# Mutating a minibinder against a bacterial metal-binding protein

The target is a metal-binding protein from bacteria.

Target sequence: MECFTPIRCQPKGAILKDRVTICDTCAEPGGRAPGADWAMALTKAAQDCGLQVEFVTCSCLNMCQSPVAFALQGAHKATYLFSGADPAQDTQDMLGLLKLYADAPEGWITEAEAAGRLRLCLQGRVPKL

Starting binder sequence: QRTYYNVSEKEQHDKILELFGDNFLWAIFLERREVGDIIIYRYEIEFKDGTVDYVIFKRRKNQ

Here is the predicted structure of the unmutated complex.
């Protein structure tokens, strides 16, 4: 079945997906770490609206003070770091952010209304390499 | 630059959204520092035209 696709090792010349890396170990004090469940929900939501984005998790983005943290990257695009996202409220804003990023020249976002609450979650940005 | 008093950490983002609506690109948290029993929070608000403004929240530690 195609739930695990072999496309994660694409040959030279393949279209590379944008990637969101979500911290799966950061949690509010006394709380459960929500990042892995959010990555699963986002994968489904992005598939349902046709976004070509890969969601992966990692154990630390060094921003555990403000769960949930994530990084946004793409080939030849700017890199963005966010923290303080709320999986209960921010799934649609994430989809908005990803559409803005996909459409922005070199991923450099200059209008962010569709990213909603995530406009308050930016921690850093780096121009494309 | 604007300063607001007695806004809890949980309310700060809502306050920024109330103040600026959709008229900003990013709100970036810059610092938290303590001066006596007052906690000071500083945000930079970047607008779509590249200009910036600053929002300051001050509250007592027991709030």
């Amino acid at each position: 079945m195609e739930c695990f696709t072999p496309i994660r090792c694409q040959p030279k010349g393949a279209i590379l997906k944008d990637r969101v890396t979500i911290c799966d170990t950061c949690a509010e004090p006394g709380g459960r770490a929500p990042g892995a469940d959010w990555a699963m929900a986002l994968t489904k939501a992005a598939q349902d609206c046709g976004l070509q984005v890969e969601f992966v998790t990692c154990s630390c983005l060094n921003m555990c003070q403000s769960p949930v943290a994530f990084a946004l990257q793409g080939a030849h695009k700017a890199t963005y770091l966010f923290s303080g996202a709320d999986p209960a409220q921010d799934t649609q804003d994430m989809l908005g952010l990803l559409k803005l990023y996909a459409d922005a020249p070199e991923g450099w976002i200059t209008e962010a209304e569709a990213a909603g609450r995530l406009r308050l979650c930016l921690q850093g940005r780096v121009p494309k390499l | 630059q604007r300063t607001y008093y007695n806004v809890s950490e949980k309310e700060q983002h809502d306050k920024i959204l109330e103040l600026f609506g959709d008229n900003f690109l990013w709100a970036i948290f810059l610092e938290r520092r303590e001066v006596g029993d007052i906690i000071i929070y500083r945000y930079e608000i970047e607008f779509k035209d590249g200009t910036v403004d600053y929002v300051i929240f001050k509250r007592r530690k027991n709030q």

All structures and binding outcomes here are computed predictions, and none has been checked by experiment.

## 1. p.Phe24Tyr

The first mutant adds a hydroxyl to the binder's Phe24, a loop residue lying against the target's Arg119 and Leu120. Predicted binding is essentially unchanged, so the starting design remains the incumbent, the best design so far and the parent of the next mutant. Tyr24 stays against Arg119 and hydrogen-bonds to it through its own backbone, but leaves Leu120. The gains and losses may simply cancel.

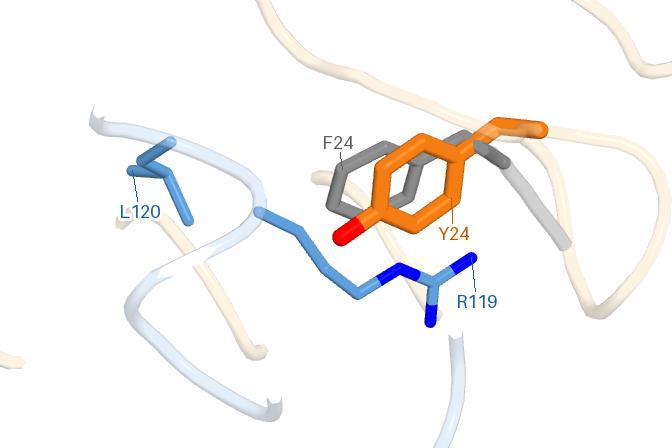
The site of p.Phe24Tyr, with the old side chain in gray, the new one in orange, and target residues Arg119 and Leu120 in blue. These views use one predicted model apiece and draw its polar contacts as dashes; the text counts only contacts that most of the models share.

## 2. p.His13Leu

His13, on the binder's helix, rests against the target's Leu120. Replacing it with leucine is predicted to improve binding, and this mutant becomes the incumbent. Leu13 touches the target's Gly116 as well as Leu120, and the binder's Tyr43 now reaches Leu120, while its Leu17 and Phe24 no longer do. A nonpolar side chain probably suits the target's leucine better than a polar imidazole does.

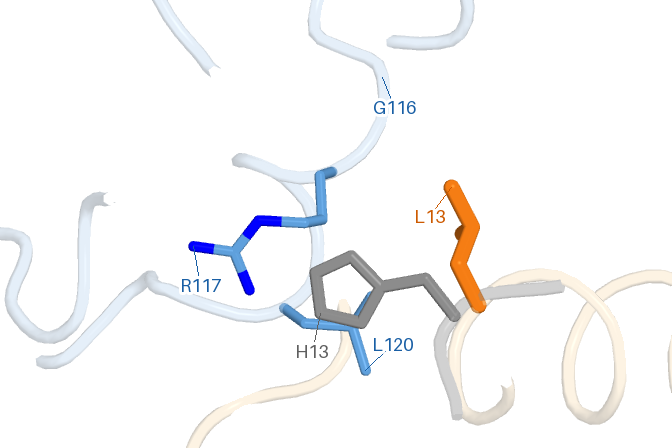
The mutation p.His13Leu near target Gly116, Arg117 and Leu120, with the old binder laid onto the new pose.

## 3. p.Phe24Met

In the incumbent, Phe24 lies against the target's Arg119 and forms a backbone hydrogen bond to it. Methionine here is expected to hurt binding badly, and Phe24 stays. Met24 still touches Arg119, but the backbones of binder residues 24 and 25 both lose their bonds to it. Since tyrosine is tolerated, a broad aromatic ring may be what holds the loop and the arginine in register.

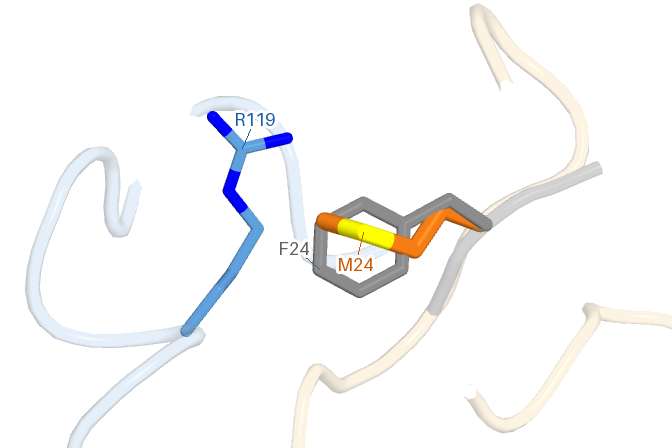
A close-up of p.Phe24Met beside target Arg119.

## 4. p.Phe29Asn

The binder's Phe29 sits in a loop just past its second strand, sharing a backbone-to-backbone hydrogen bond with the target's Leu122. Asparagine is expected to help binding, and it joins Leu13 in the incumbent. Asn29 keeps that bond and adds one from its backbone to the target's Gln123. Perhaps the smaller, polar side chain lets the main chain settle more comfortably along the target.

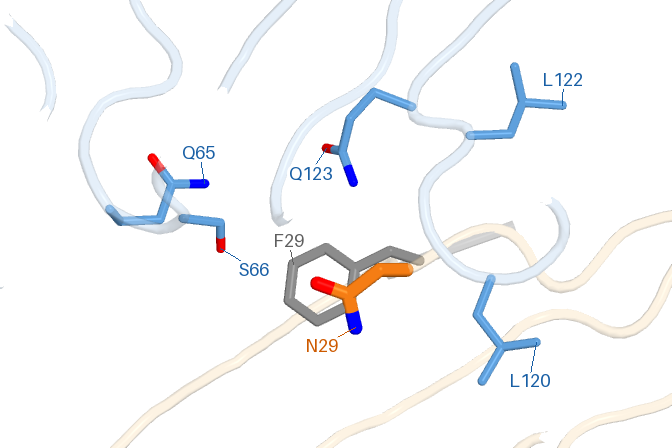
The site of p.Phe29Asn, with target Gln65, Ser66, Leu120, Leu122 and Gln123.

## 5. p.Gln12Ile, p.Phe24Lys, p.Ala27Tyr and p.Asn29Leu

The binder's helical Gln12 grazes target Leu120, Phe24 holds target Arg119, and Asn29 bonds to target Leu122 and Gln123. Ala27, in the binder's second strand, pairs its backbone with that of Arg119 and touches Leu120. Together, these mutations are predicted to impair binding severely, and none is kept. No reliable pose emerges. Crowding at position 27 and a lysine beside the positive Arg119 are plausible causes, though neither is isolated.

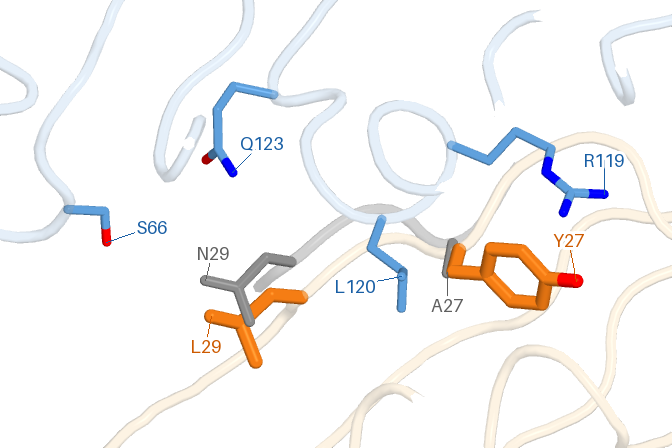
The mutations p.Ala27Tyr and p.Asn29Leu, with target Ser66, Arg119, Leu120 and Gln123.

## 6. p.Tyr43Val

Tyr43 extends from the binder's fourth strand to the target's Leu120. Shortening it to valine is expected to hurt binding, so the incumbent stands. Val43 has no lasting contact with the target, the binder's Ile16 leaves Leu120, and its Asn29 loses the backbone bond to target Leu122. In this setting, the large ring seems to support the surrounding fit.

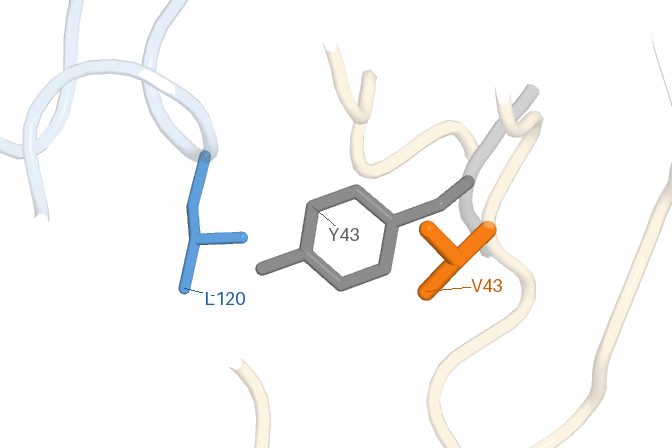
A close-up of p.Tyr43Val with target Leu120.

## 7. p.Leu17Ser, p.Phe24Gln, p.Ile28Leu and p.Asn29Thr

On the binder, helical Leu17 brushes target Arg119, which Phe24 engages more fully. Ile28, in the second strand, leans on target Leu122, and Asn29 bonds to Leu122 and Gln123. The combination is predicted to impair binding heavily and is dropped. Without a dependable pose, contacts cannot explain the result, although losing the ring at position 24 echoes mutant 3.

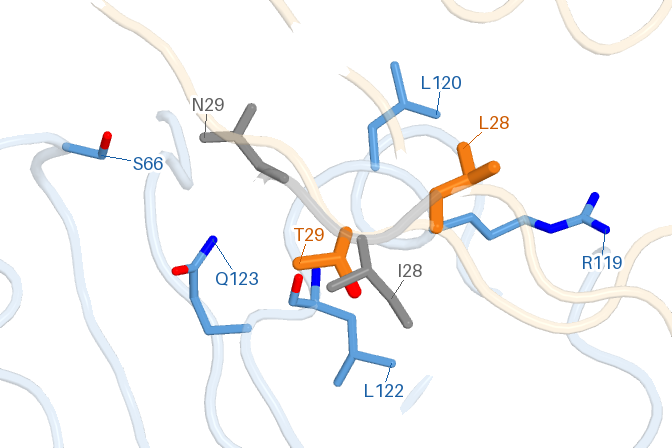
The mutations p.Ile28Leu and p.Asn29Thr near target Leu120, Leu122 and Gln123, with the mutant laid onto the earlier design's pose.

## 8. p.Gln12Leu, p.Leu17Ile, p.Leu25Ser and p.Tyr43Val

The binder's Gln12 and Leu17 only skim target Leu120 and Arg119, respectively, while Tyr43 rests on Leu120. Leu25, in the second strand, lies across the target's Thr110, Glu111 and Ala112, with its backbone bonded to Arg119. This set is predicted to improve binding, and all four mutations enter the incumbent.

Ser25 keeps the Arg119 bond and trades leucine's packing for a hydrogen bond to the Thr110 backbone. The binder's Trp26 gains contact with target Leu97 and a bond to the backbone of target Ile109, and its Lys48 meets Glu111. As in mutant 6, binder positions 16 and 43 leave Leu120. A small polar serine may let the strand fit the target's loop more closely, but no single mutation can take the credit.

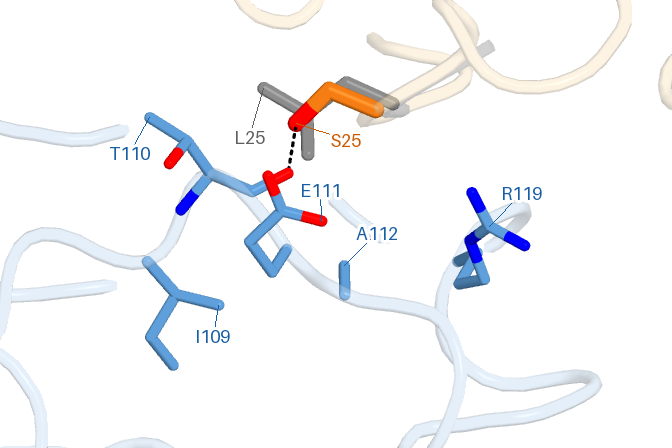
The site of p.Leu25Ser, with target Ile109, Thr110, Glu111, Ala112 and Arg119.

## 9. p.Ile28Val

This mutation trims a carbon from the binder's Ile28, which sits against the target's Leu122. Binding is expected to stay about level, and the incumbent keeps isoleucine. Val28 still touches Leu122, suggesting that the extra carbon contributes little.

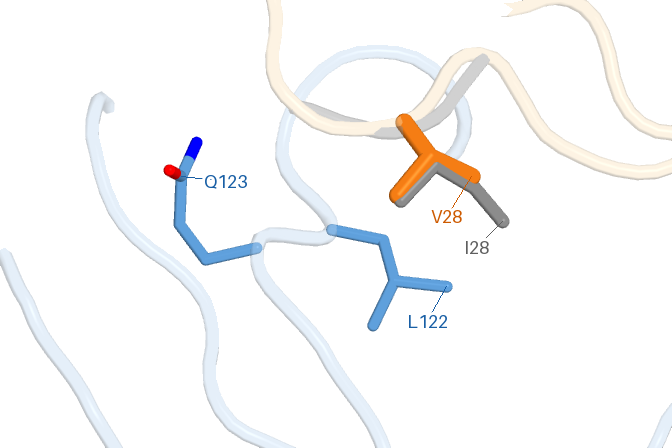
A close-up of p.Ile28Val beside target Leu122 and Gln123.

## 10. p.Leu12Met, p.Leu13His, p.Ile28Trp and p.Glu46Asp

The binder's Leu13 presses on target Leu120, Leu12 grazes it, and Ile28 touches target Leu122. Glu46, in the fourth strand, forms a salt bridge with target Arg125. Changing all four is expected to hurt binding greatly, so none carries forward.

Trp28 reaches target Gly124 as well as Leu122, and His13 still meets Leu120. However, the shorter Asp46 loses the salt bridge, and binder Ser25, Trp26 and Lys48 each give up an interaction. The missing bridge and the reversal of mutant 2 may both contribute.

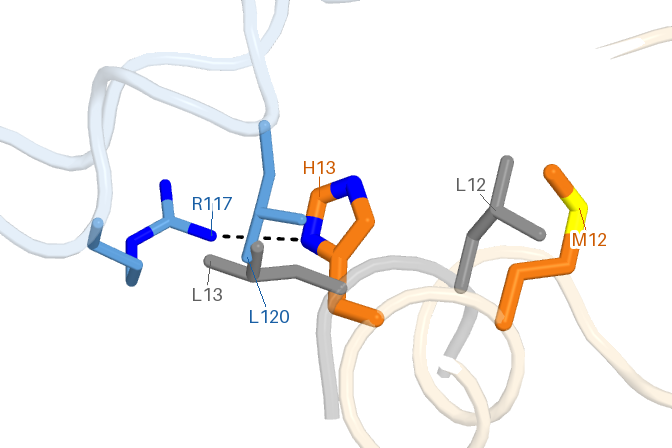
The mutations p.Leu13His and p.Leu12Met near target Arg117 and Leu120, with the old binder laid onto the new pose.

## 11. p.Ile17Phe

Ile17, on the binder's helix, makes only glancing contact with the target's Arg119. Phenylalanine in its place is predicted to impair binding sharply, leaving the incumbent unchanged. Phe17 has no consistent target contact, and the interface does not explain so large a drop. The ring might disturb the binder's own packing.

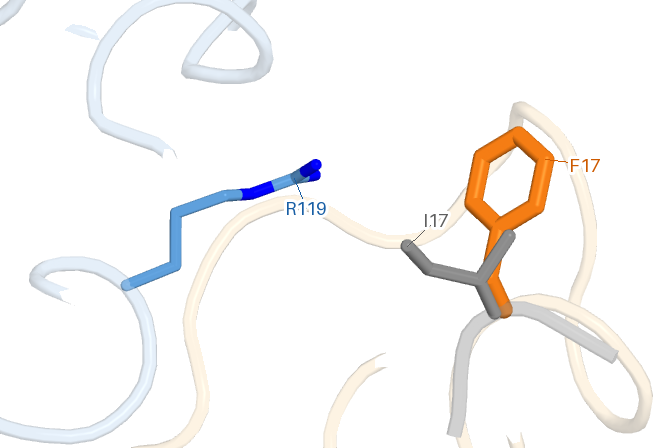
The site of p.Ile17Phe, with target Arg119.

## 12. p.Leu13Tyr, p.Ile17Val, p.Ile28Val and p.Lys48Thr

Binder residues Leu13 and Ile28 rest on target Leu120 and Leu122, respectively, and Ile17 brushes Arg119. Lys48, in a binder loop, forms salt bridges with target Glu111 and Glu113. The mutant is expected to hurt binding substantially and is set aside.

Tyr13 spreads over target Gly116, Arg117 and Leu120 and bonds to Arg119. Yet Thr48 loses the salt bridges, Val28 leaves Leu122, and the backbone bonds from binder Ser25 to Arg119 and Asn29 to Leu122 disappear. The extra helix contacts apparently cannot make up for these losses.

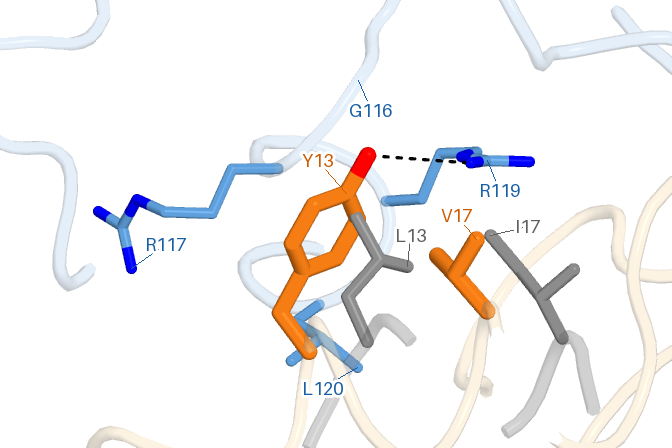
The mutations p.Leu13Tyr and p.Ile17Val, with target Gly116, Arg117, Arg119 and Leu120.

## 13. p.Asp22Gly, p.Ala27Tyr, p.Glu46Asp and p.Lys48Arg

The binder's loop residue Asp22 just reaches target Glu113, and Ala27 lies along target Arg119 and Leu120. Glu46 pairs with target Arg125, and Lys48 with target Glu111 and Glu113. These mutations are predicted to impair binding severely, and the incumbent holds. The binder cannot be placed with confidence. Both charges at 46 and 48 survive, so altered reach or the bulk of Tyr27 may be responsible.

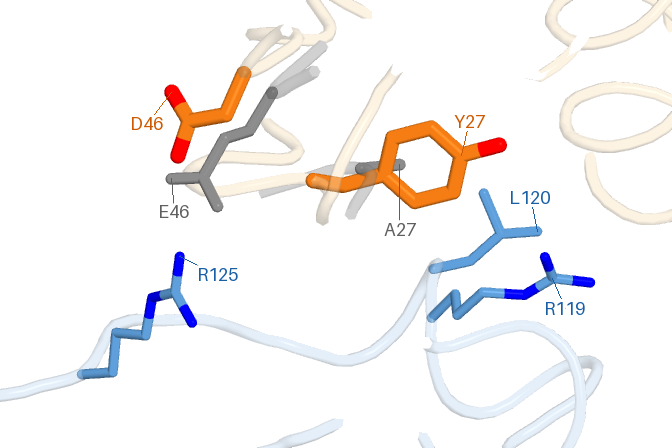
The mutations p.Ala27Tyr and p.Glu46Asp, with target Arg119, Leu120 and Arg125.

## 14. p.Ala27Pro

Here the binder's Ala27, with its backbone bond to target Arg119 and its contact with Leu120, changes alone. Proline is expected to hurt binding badly, so alanine stays. The pose shifts: Pro27 meets target Leu122 and Arg125, binder Lys10 pairs with target Asp86, and binder Phe24 and Ser25 lose their hydrogen bonds to the target. Proline lacks an amide hydrogen and constrains the backbone, which probably breaks the strand's alignment.

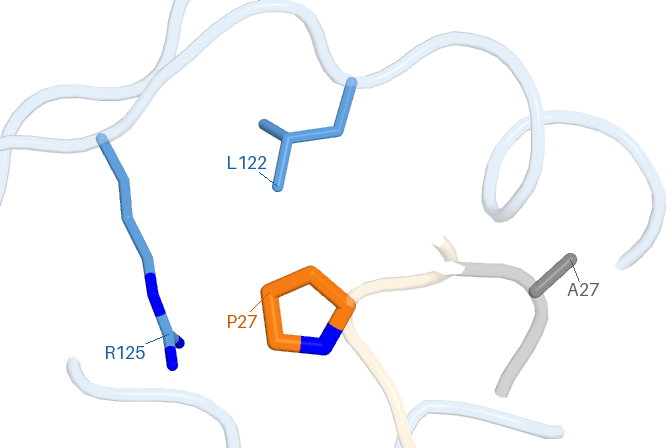
The mutation p.Ala27Pro near target Leu122 and Arg125, with the old binder laid onto the new pose.

## 15. p.Ile17Trp

The binder's Ile17, at the fringe of target Arg119, now becomes tryptophan. This is predicted to impair binding greatly, and Ile17 is retained. Trp17 also just grazes Arg119, so the contacts offer no explanation. Taken with mutant 11, the result suggests that the binder has little room for a large ring here.

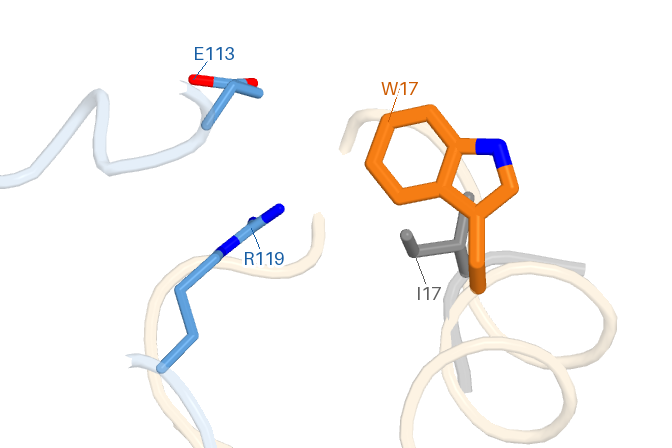
A close-up of p.Ile17Trp with target Glu113 and Arg119.

## 16. p.Ile17Ser, p.Trp26Tyr, p.Asn29Leu and p.Val35Ile

Trp26, in the binder's second strand, nestles among target Phe82, Leu97, Ile109, Ala112, Arg119 and Leu122 and bonds to the Ile109 backbone. Binder Ile17 skims Arg119, Asn29 bonds to Leu122, and Val35, in the third strand, has no stable target contact. The set is expected to hurt binding heavily and is discarded. No trustworthy pose results. Tyrosine would probably fill the pocket less completely than tryptophan, but the other mutations could matter too.

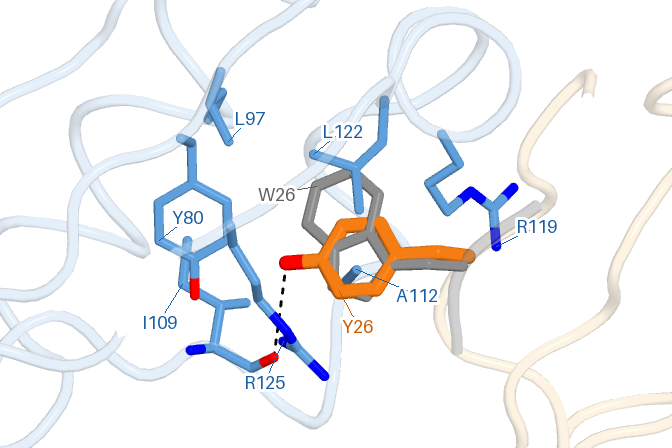
The site of p.Trp26Tyr among target Tyr80, Leu97, Ile109, Ala112, Arg119, Leu122 and Arg125.

## 17. p.Ile17Leu, p.Phe24His, p.Asn29Asp and p.Glu46Leu

The binder's Ile17 and Phe24 meet target Arg119, the former only lightly, while Asn29 bonds to target Leu122 and Glu46 pairs with target Arg125. Replacing them is predicted to impair binding severely, and the incumbent remains. The pose is too uncertain to interpret. Leucine cannot form the salt bridge, and histidine offers a smaller, more polar ring, but their effects cannot be separated from the rest.

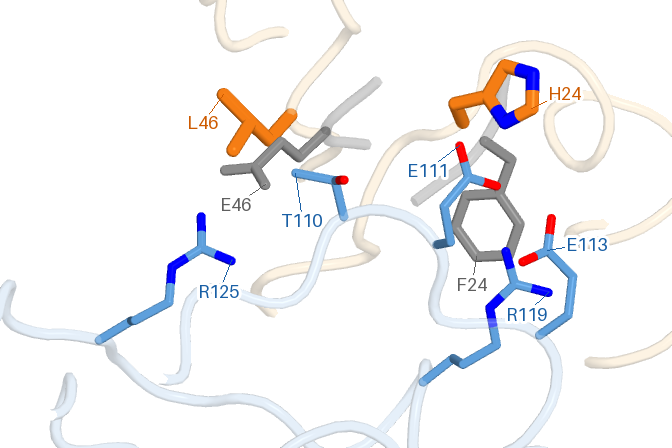
The mutations p.Phe24His and p.Glu46Leu near target Glu111, Glu113, Arg119 and Arg125, with the mutant laid onto the earlier design's pose.

## The final design

The best design is mutant 8, which carries p.Gln12Leu, p.His13Leu, p.Leu17Ile, p.Leu25Ser, p.Phe29Asn and p.Tyr43Val. It is predicted to bind far better than the start, with a confidently modelled interface.

Final sequence: QRTYYNVSEKELLDKIIELFGDNFSWAINLERREVGDIIIYRVEIEFKDGTVDYVIFKRRKNQ

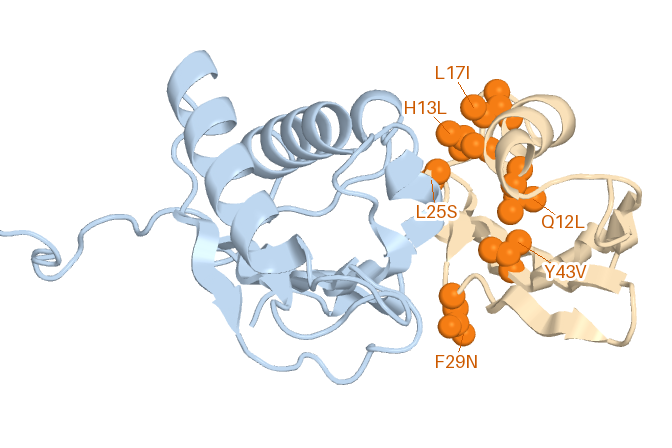
The final complex, with the target in pale blue, the binder in pale orange, and side chains that differ from the start as orange spheres.

## What this target wants from a binder

The predictions favor an interface carried by binder residues 24 to 29, with backbone hydrogen bonds to the target's Arg119 and Leu122. They favor phenylalanine or tyrosine at 24 against Arg119, isoleucine or valine at 28 against Leu122, and asparagine over phenylalanine at 29. The best model also has a small polar serine at 25 bonding to target Thr110, tryptophan at 26 filling a largely nonpolar pocket, and alanine at 27, although positions 25 and 26 are never changed alone.

Around that segment, the predictions favor leucine over histidine at binder position 13, facing target Leu120. The best model keeps complementary charges too, with binder Glu46 opposite target Arg125 and binder Lys48 opposite target Glu111 and Glu113.

The clearest things to avoid in the binder are proline at 27, methionine at 24 and large aromatic rings at 17, each predicted to impair binding greatly by itself. Tyrosine at 27 and replacements at 26, 46 or 48 are suspect, though only from combined mutants. Context also matters: valine at 43 is expected to hurt alone, yet it belongs to the best predicted design.